Side-chain substitutions in an antibody Fv against a bacterial DUF4440 protein

The surface that this antibody covers on a bacterial DUF4440 domain-containing protein centres on two strands and the turn that joins them. Neighbouring strands and loops flank it, so that the binder meets a mixture of exposed backbone, polar side chains and hydrophobic groups. All structures and outcomes here are computed rather than measured, and every statement about binding is a prediction drawn from a modelled interface.

The target sequence is: MNTSDLELAIAKEEKLLEAMQTNNIELLDRLLHDELLFHTPDGQTVTKAMDLNNYRSGHVNWRTLTPSDRMIHQIGDNIIVAVTVEIQGNYFGQEINGKFRYLRVWKQFHDDWKVIAGSVVVISST

The starting Fv is: VH: EVQLVQSGAEVKKPGASVKVSCKASGYTFTSHYIHWVRQAPGQGLEWIGGINPWTGTAYYRRKFQGRVTMTADTSTSTVYMELSSLRSEDTAVYYCARVTEVVFVSGNGLAYWGQGTLVTVSS VL: DVQVTQSPSSLSASVGDRVTITCRSSQSSKNLFGIDVLSWYLHKPGKAPQLLIYDASSRASGVPDRFSGSGSGTDFTLTISSLQPEDFATYYCLQLYNAVWTFGQGTKVEIK

Predicted complex (target, then binder):
Amino acid sequence: MNTSDLELAIAKEEKLLEAMQTNNIELLDRLLHDELLFHTPDGQTVTKAMDLNNYRSGHVNWRTLTPSDRMIHQIGDNIIVAVTVEIQGNYFGQEINGKFRYLRVWKQFHDDWKVIAGSVVVISST
Amino acid sequence: EVQLVQSGAEVKKPGASVKVSCKASGYTFTSHYIHWVRQAPGQGLEWIGGINPWTGTAYYRRKFQGRVTMTADTSTSTVYMELSSLRSEDTAVYYCARVTEVVFVSGNGLAYWGQGTLVTVSS
Amino acid sequence: DVQVTQSPSSLSASVGDRVTITCRSSQSSKNLFGIDVLSWYLHKPGKAPQLLIYDASSRASGVPDRFSGSGSGTDFTLTISSLQPEDFATYYCLQLYNAVWTFGQGTKVEIK
């Protein structure tokens, strides 16, 4: 992966975290592919529409999102990102203070990159 | 350490409003929701709603929607619950509460409680 | 709305007895992290409620080990292994579901 592609991938990842933290529905809509499938830690599958509805509800409040241990591999027109995110917030009434390991697949569509798949696992407390 | 201190007892007539305060100390005020719970005489505990002091956003049990308003003042670390159109059935002890220290996704139980505020609604 | 039902509504017991209280919910308590967000409280007149158990089975700080919680999903149990004089009180379960907290109706434990 050349340096400009790596820098672009990191910039897209940071925009995604910003959109999540600020409940920016419009930015999330642009960054997520319409056919996205995402696995939650309990093994449920969430579509883009379901994910956007969760953010619209006002019950998803990520107060802080701190990324670390990022691994980025490019495979053709896809970029695979593994990243740990330390989260402090509230999710549908539940207070959260922990670490989550995300796997995301970004695919290039012309000059734009969209998340097409992902999953998250819970990795540690505090 | 963590303390929630509520305003004093209130006596109100039917149709009035009451505003109960809950002053928090011993932690970062915006880091946790504050919940309101009441108990009417001879009745069980009833959750009214909760407020996110970070955003000022509140959510309420459907029964209280339209009659309850919760607000937060970060400059004084104080949450308020206002209940309007009071009825005799609103006579209760009102508590504010916060969850225990959350470790990871664990610890979501209401460990910290205010001392309670008696609100009496009588004609 | 979620329905949370405790059984029994009241009971009488002697000091030293084993007491079991159940809590049943119309909705699973499992959140997306696999944790049952269900807690148990002791409440005495004139005092604030006291947290006994959180996350179905975790004992709160300072709570004696005679108190234990079990169950998952929709069915939960609070057990007091050997009832003490200070344990007569009303006990409540509390569930979080979809941002809404719901108490059970309570179980009054009276000492014979």

Binder residues carry the label VH or VL and are numbered sequentially along each chain, not by an antibody scheme. Residues without a chain label belong to the target. Each trial alters the template, meaning the best design so far, and is compared with it.

The first trial changes VH Val99 to Glu and VH Phe104 to Tyr, both in CDR-H3. The valine rests against Glu95, while the phenylalanine touches Val122, Ser124 and Ser125 and shares a backbone hydrogen bond with Asn97. The pair scores far below the template. No reliable pose emerges, so the new contacts are unknown. A carboxylate beside Glu95 could be repelled, but the two substitutions cannot be judged separately.

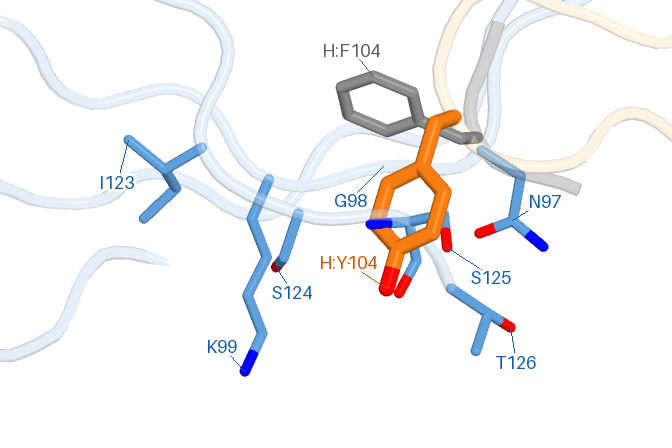
VH Phe104 to Tyr, overlaid on the template pose near Asn97, Ser124 and Ser125, with the old side chain gray, the new one orange and target residues blue. Throughout, dashed lines are the polar contacts of just the one model drawn; only those that persist from model to model count as bonds in the text.

Next comes VH Ser31 to Met, at a CDR-H1 position that only grazes Arg63 and Glu95. The calculation disfavors the substitution and cannot place the antibody with confidence. A long, nonpolar side chain may be hard to accommodate at this polar edge, although the serine's faint contacts explain little.

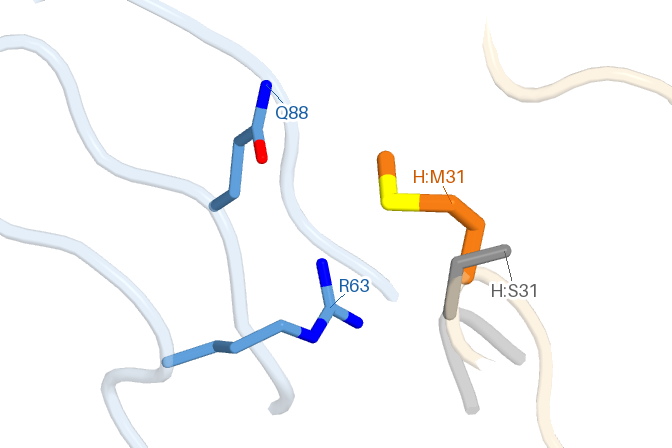
VH Ser31 to Met, with Arg63 and Gln88 of the target.

In CDR-L1, the substitution of VL Asn31 to Val replaces an amide that hydrogen bonds to Gln94. The modelled interface deteriorates, and the binding geometry becomes uncertain. Valine has no polar side-chain atoms, so the loss of that bond is a likely cause.

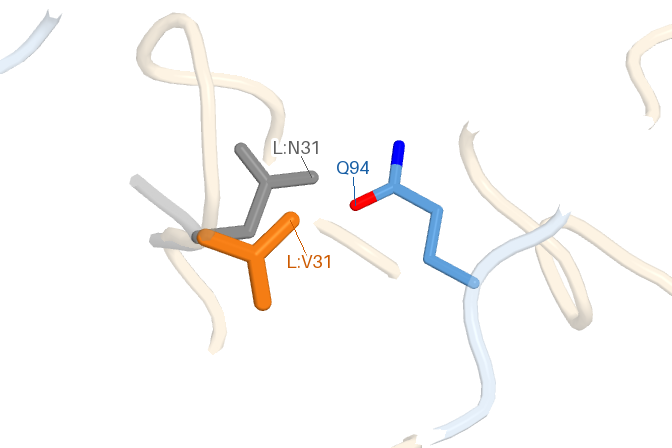
VL Asn31 to Val, overlaid on the template pose beside Gln94.

The following trial changes VH Asn108 to Tyr. This CDR-H3 asparagine lies against Gln94 and Glu95 and hydrogen bonds to the backbone of Glu95. The change is predicted to be severely damaging and yields no dependable pose. A bulky ring probably cannot reproduce the close approach of a short amide to the target's main chain.

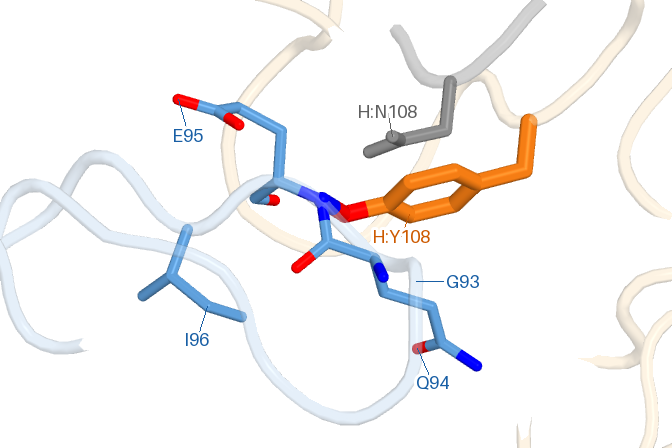
VH Asn108 to Tyr, beside the target segment from Gly93 to Ile96.

VH Asn108 to Tyr is then combined with VH Tyr33 to Ser. The original CDR-H1 tyrosine hydrogen bonds to Asn61, leans on Asn90 and uses its backbone to bond to Glu95. This variant also falls far below the template, with no trustworthy arrangement of the complex. Since the substitution at VH 108 is very costly alone, the result says little about the serine.

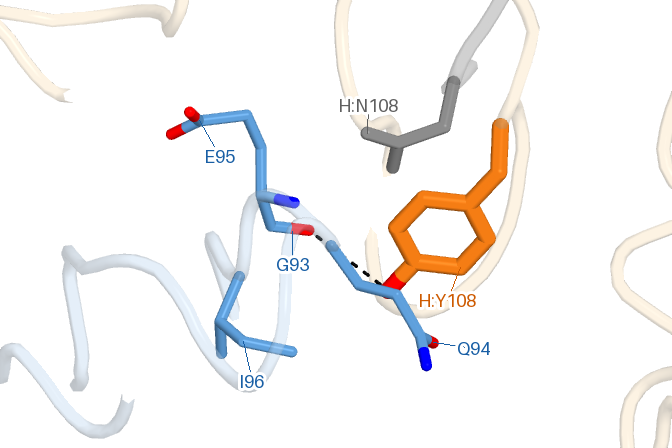
VH Asn108 to Tyr in the double variant, with Gly93, Gln94, Glu95 and Ile96.

The substitution of VL Phe33 to Trp enlarges a CDR-L1 ring that nestles among Pro41, Gln94, Ile96, Phe100 and Val122. It is disfavored by the calculation, which leaves the new contacts unresolved. This largely hydrophobic patch appears to fit a phenyl ring better than the larger indole.

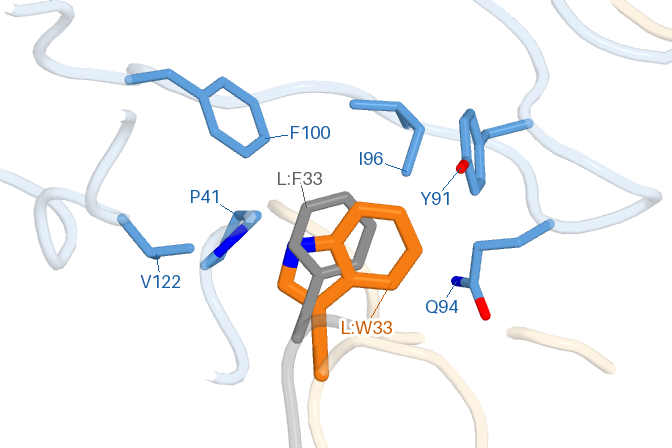
VL Phe33 to Trp, among Pro41, Tyr91, Gln94, Ile96, Phe100 and Val122.

Another trial pairs VH Tyr59 to Gln with VL Val37 to Tyr. The CDR-H2 tyrosine contacts His59, and the CDR-L1 valine just reaches Gln94. The modelled interface deteriorates sharply, and no pose is convincing. Either the loss of an aromatic contact or crowding near Gln94 could contribute.

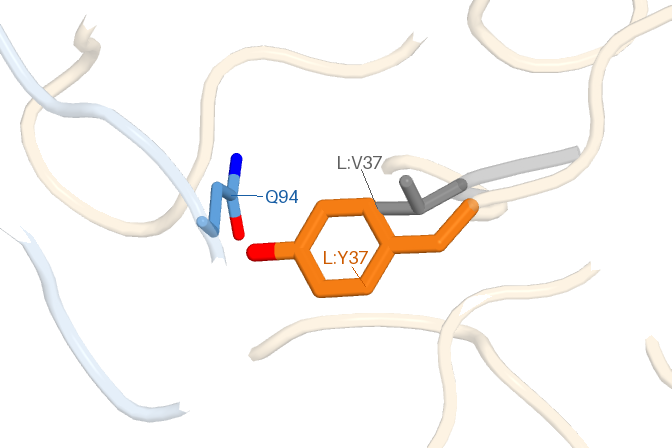
VL Val37 to Tyr, overlaid on the template pose next to Gln94.

With VH Asn108 to Val, the amide that bonds to the Glu95 backbone gives way to a nonpolar group of similar size. The variant scores far below the template and cannot be positioned reliably. Bulk alone is thus unlikely to explain this position. Both valine and tyrosine lack the amide, which suggests that its hydrogen bond and shape are what matter.

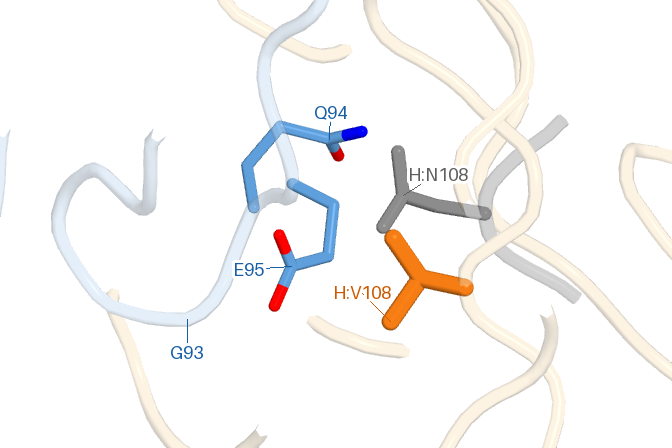
VH Asn108 to Val, with Gly93, Gln94 and Glu95.

Changing VH Trp54 to Gly removes a CDR-H2 side chain that lies against Arg63. The substitution is predicted to be tolerated, with no clear gain, and the template is kept. Glycine makes no lasting target contact, and VH Asn108 loses its packing and hydrogen bond with Glu95. The contacts do not explain why these losses cost so little, and they caution against attributing the importance of VH Asn108 to one bond.

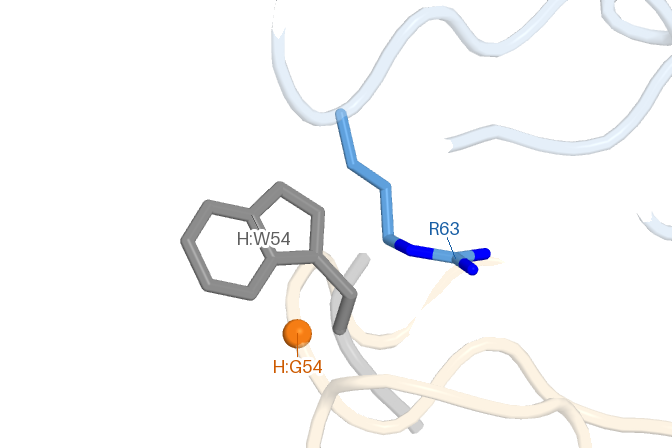
VH Trp54 to Gly, beside Arg63.

In the same loop, VH Tyr59 to Pro replaces the ring that contacts His59. The variant scores about level with the template and is not carried forward. Proline only brushes His59, and VH Asn52 gains a hydrogen bond to Asn61, while packing is lost between VH Val105 and Phe100 and between VH Asn108 and Glu95. The gain and losses may roughly cancel.

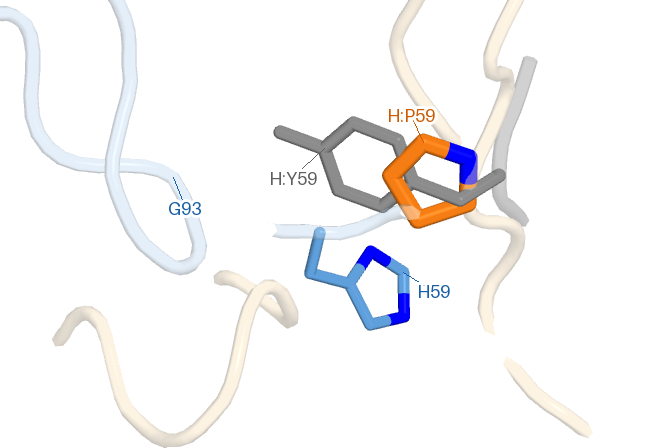
VH Tyr59 to Pro, with His59 and Gly93 of the target.

The next trial introduces two charges, VH Phe104 to Arg and VL Asn31 to Asp. The phenylalanine lies along Val122, Ser124 and Ser125, and the asparagine bonds to Gln94. The calculation strongly disfavors the pair and finds no secure pose. Aspartate, like valine before it, cannot donate a side-chain hydrogen bond from VL 31, but the arginine may share the responsibility.

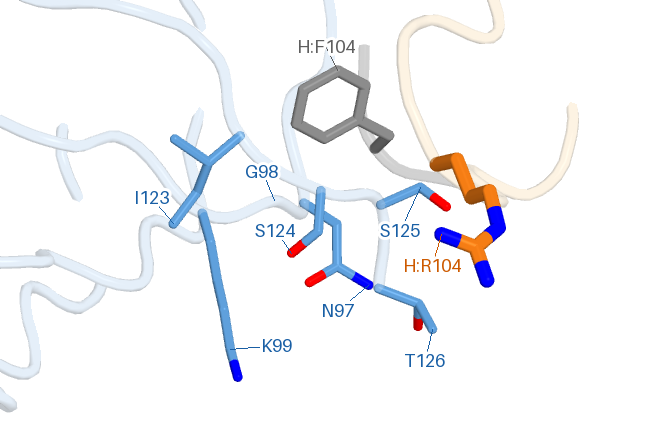
VH Phe104 to Arg, overlaid on the template pose near Asn97, Lys99, Ser124 and Ser125.

VL Leu32 to Ile moves a methyl branch in CDR-L1. The leucine touches Thr40, Pro41 and Tyr91, and its backbone hydrogen bonds to that of Asp42. The modelled interface improves greatly, and this variant becomes the template. Isoleucine keeps the backbone bond and the contacts with Thr40 and Tyr91, but packs against Asp42 in place of Pro41. Its neighbour VL Phe33 now also reaches Tyr91. Branching closer to the backbone may steady the loop and seat both side chains more snugly.

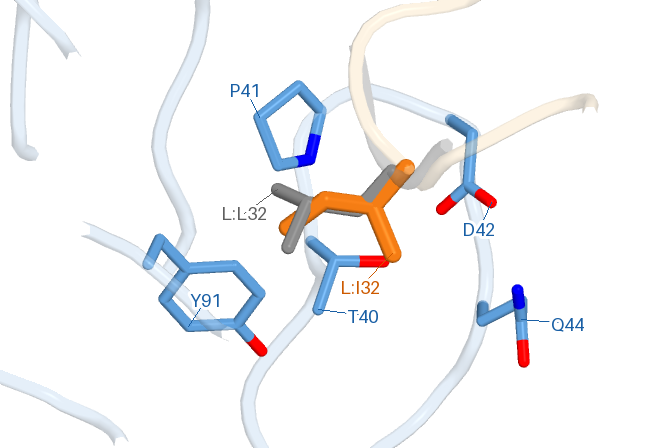
VL Leu32 to Ile, among Thr40, Pro41, Asp42, Gln44 and Tyr91.

On this template, VH Ser31 to Ala removes the hydroxyl from a residue at the fringe of Arg63 and Glu95. The prediction is essentially unchanged, so serine stays. Alanine makes the same glancing contacts, and VH His32 gains a hydrogen bond to Glu95 without evident benefit. Together with the methionine variant, this suggests that small size matters more here than the hydroxyl.

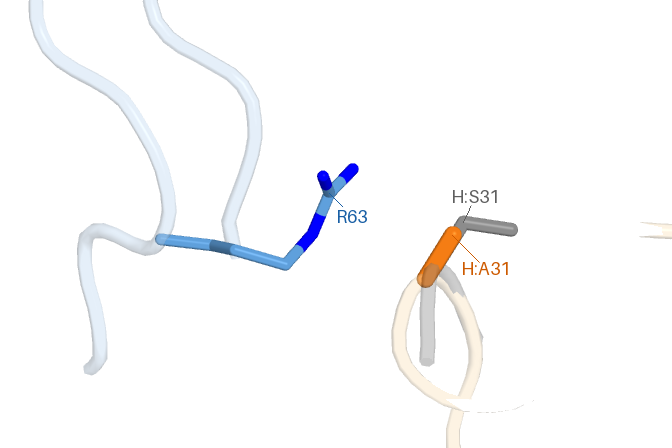
VH Ser31 to Ala, near Arg63.

VH Phe104 to Asn follows. In the current template the ring touches Ser124 and Ser125, and the backbone pairs with Asn97. The substitution is predicted to be advantageous and joins VL Ile32 in the template. Asparagine retains the backbone bond but gives up the serine contacts, and VH Val105 loses its packing on Ile96. These changes do not account for the gain, though a small polar residue may suit this polar edge better than a phenyl ring.

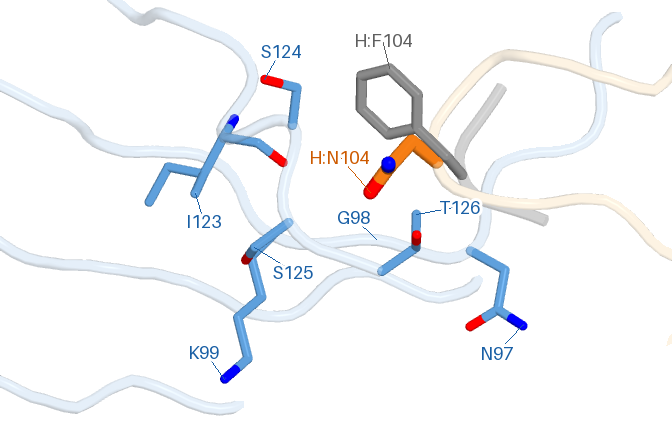
VH Phe104 to Asn, with the target segments Asn97 to Lys99 and Ile123 to Thr126.

In CDR-L3, VL Ala99 to Met lengthens a residue that sits against His59 and Phe92 and bonds to Phe92 backbone to backbone. The variant scores far below the template, and its placement is uncertain. Where two main chains approach so closely, there is probably little room for more than a methyl group.

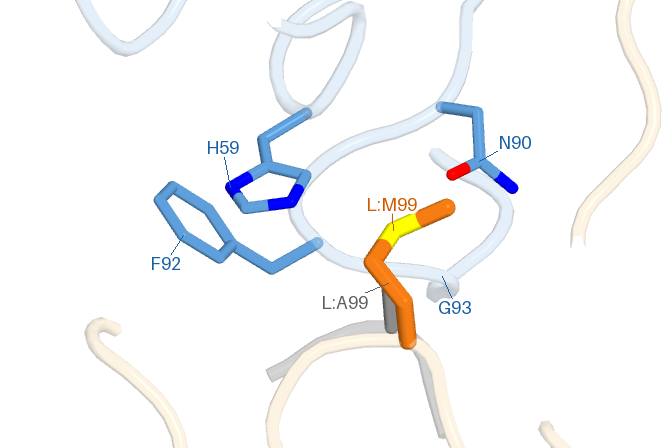
VL Ala99 to Met, with His59, Asn90, Phe92 and Gly93.

VL Val37 to His alters the valine that lightly touches Gln94, this time alone. The modelled interface deteriorates markedly, leaving no credible pose. Both histidine and the earlier tyrosine put a ring here, which may crowd Gln94 or disturb the binder's own loops. A residue with little target contact can still be tightly constrained.

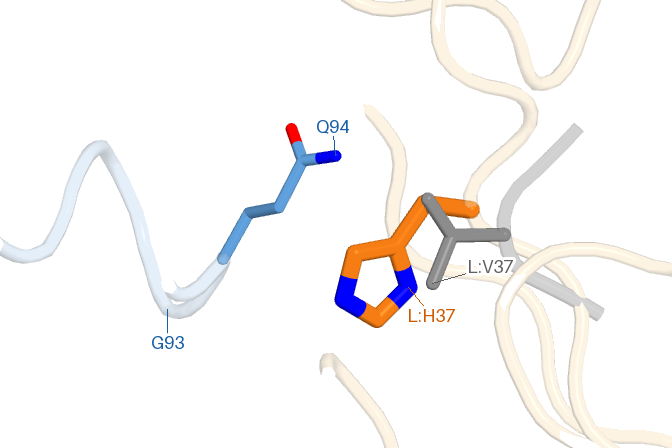
VL Val37 to His, beside Gly93 and Gln94.

VH Tyr33 to Thr is then made together with VH Thr55 to Asn. The tyrosine bonds to Asn61, rests on Asn90 and makes a backbone bond to Glu95, whereas the CDR-H2 threonine has no consistent target contact. The calculation favors the pair, and both enter the template. VH Thr33 keeps the bond to Glu95 and hydrogen bonds to Asn90, while VH Asn55 bonds to Asn61. Nearby, the VH Thr30 backbone bonds to Arg63, VH His32 bonds to Glu95, and VH Trp54 settles against Asn61. The smaller residue may let both loops draw closer as the asparagine takes over at Asn61, but neither substitution can be credited alone.

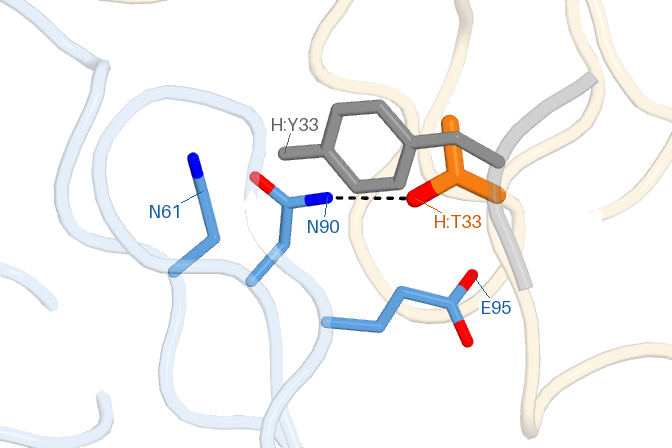
VH Tyr33 to Thr, with Asn61, Asn90 and Glu95.

The best design overall carries VL Leu32 to Ile, VH Phe104 to Asn, VH Tyr33 to Thr and VH Thr55 to Asn. It scores far above the starting Fv, and its interface is predicted with confidence.

Its sequence is: VH: EVQLVQSGAEVKKPGASVKVSCKASGYTFTSHTIHWVRQAPGQGLEWIGGINPWNGTAYYRRKFQGRVTMTADTSTSTVYMELSSLRSEDTAVYYCARVTEVVNVSGNGLAYWGQGTLVTVSS VL: DVQVTQSPSSLSASVGDRVTITCRSSQSSKNIFGIDVLSWYLHKPGKAPQLLIYDASSRASGVPDRFSGSGSGTDFTLTISSLQPEDFATYYCLQLYNAVWTFGQGTKVEIK

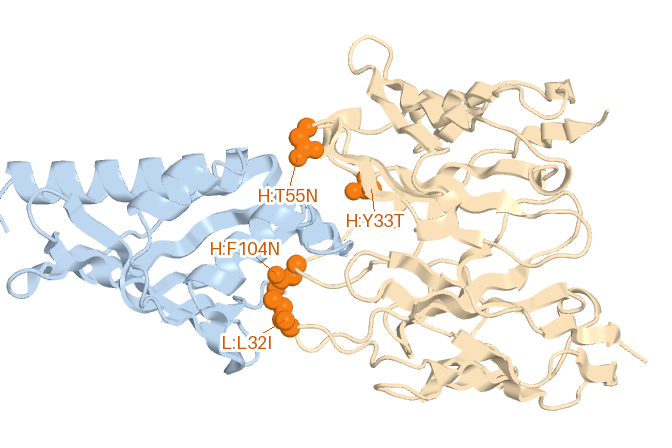
The whole final complex, with the target pale blue, the binder pale orange and the side chains that differ from the start as orange spheres.

Against this target, the predictions favor a binder that meets the strand from Gln94 to Asn97 with compact polar groups and backbone hydrogen bonds. Asparagine is preferred at VL 31 beside Gln94, at VH 108 beside Glu95 and at VH 104 beside Asn97. Hydrophobic packing comes from VL Ile32 against Thr40 and Tyr91, and from VL Phe33 and VH Val105 against Ile96 and Phe100. Around Asn61 and Asn90, the favored arrangement is a network of short hydrogen-bonding side chains, with VH Thr33 and VH Asn55 taken together.

The predictions also favor keeping VL 99, VL 37 and VH 31 small, whereas VH 54 and VH 59 tolerate substantial change, at least in the starting design. The substitutions to avoid are those that remove the amides at VH 108 and VL 31, enlarge the ring at VL 33, or add bulk beside the target's turn from Phe92 to Gln94.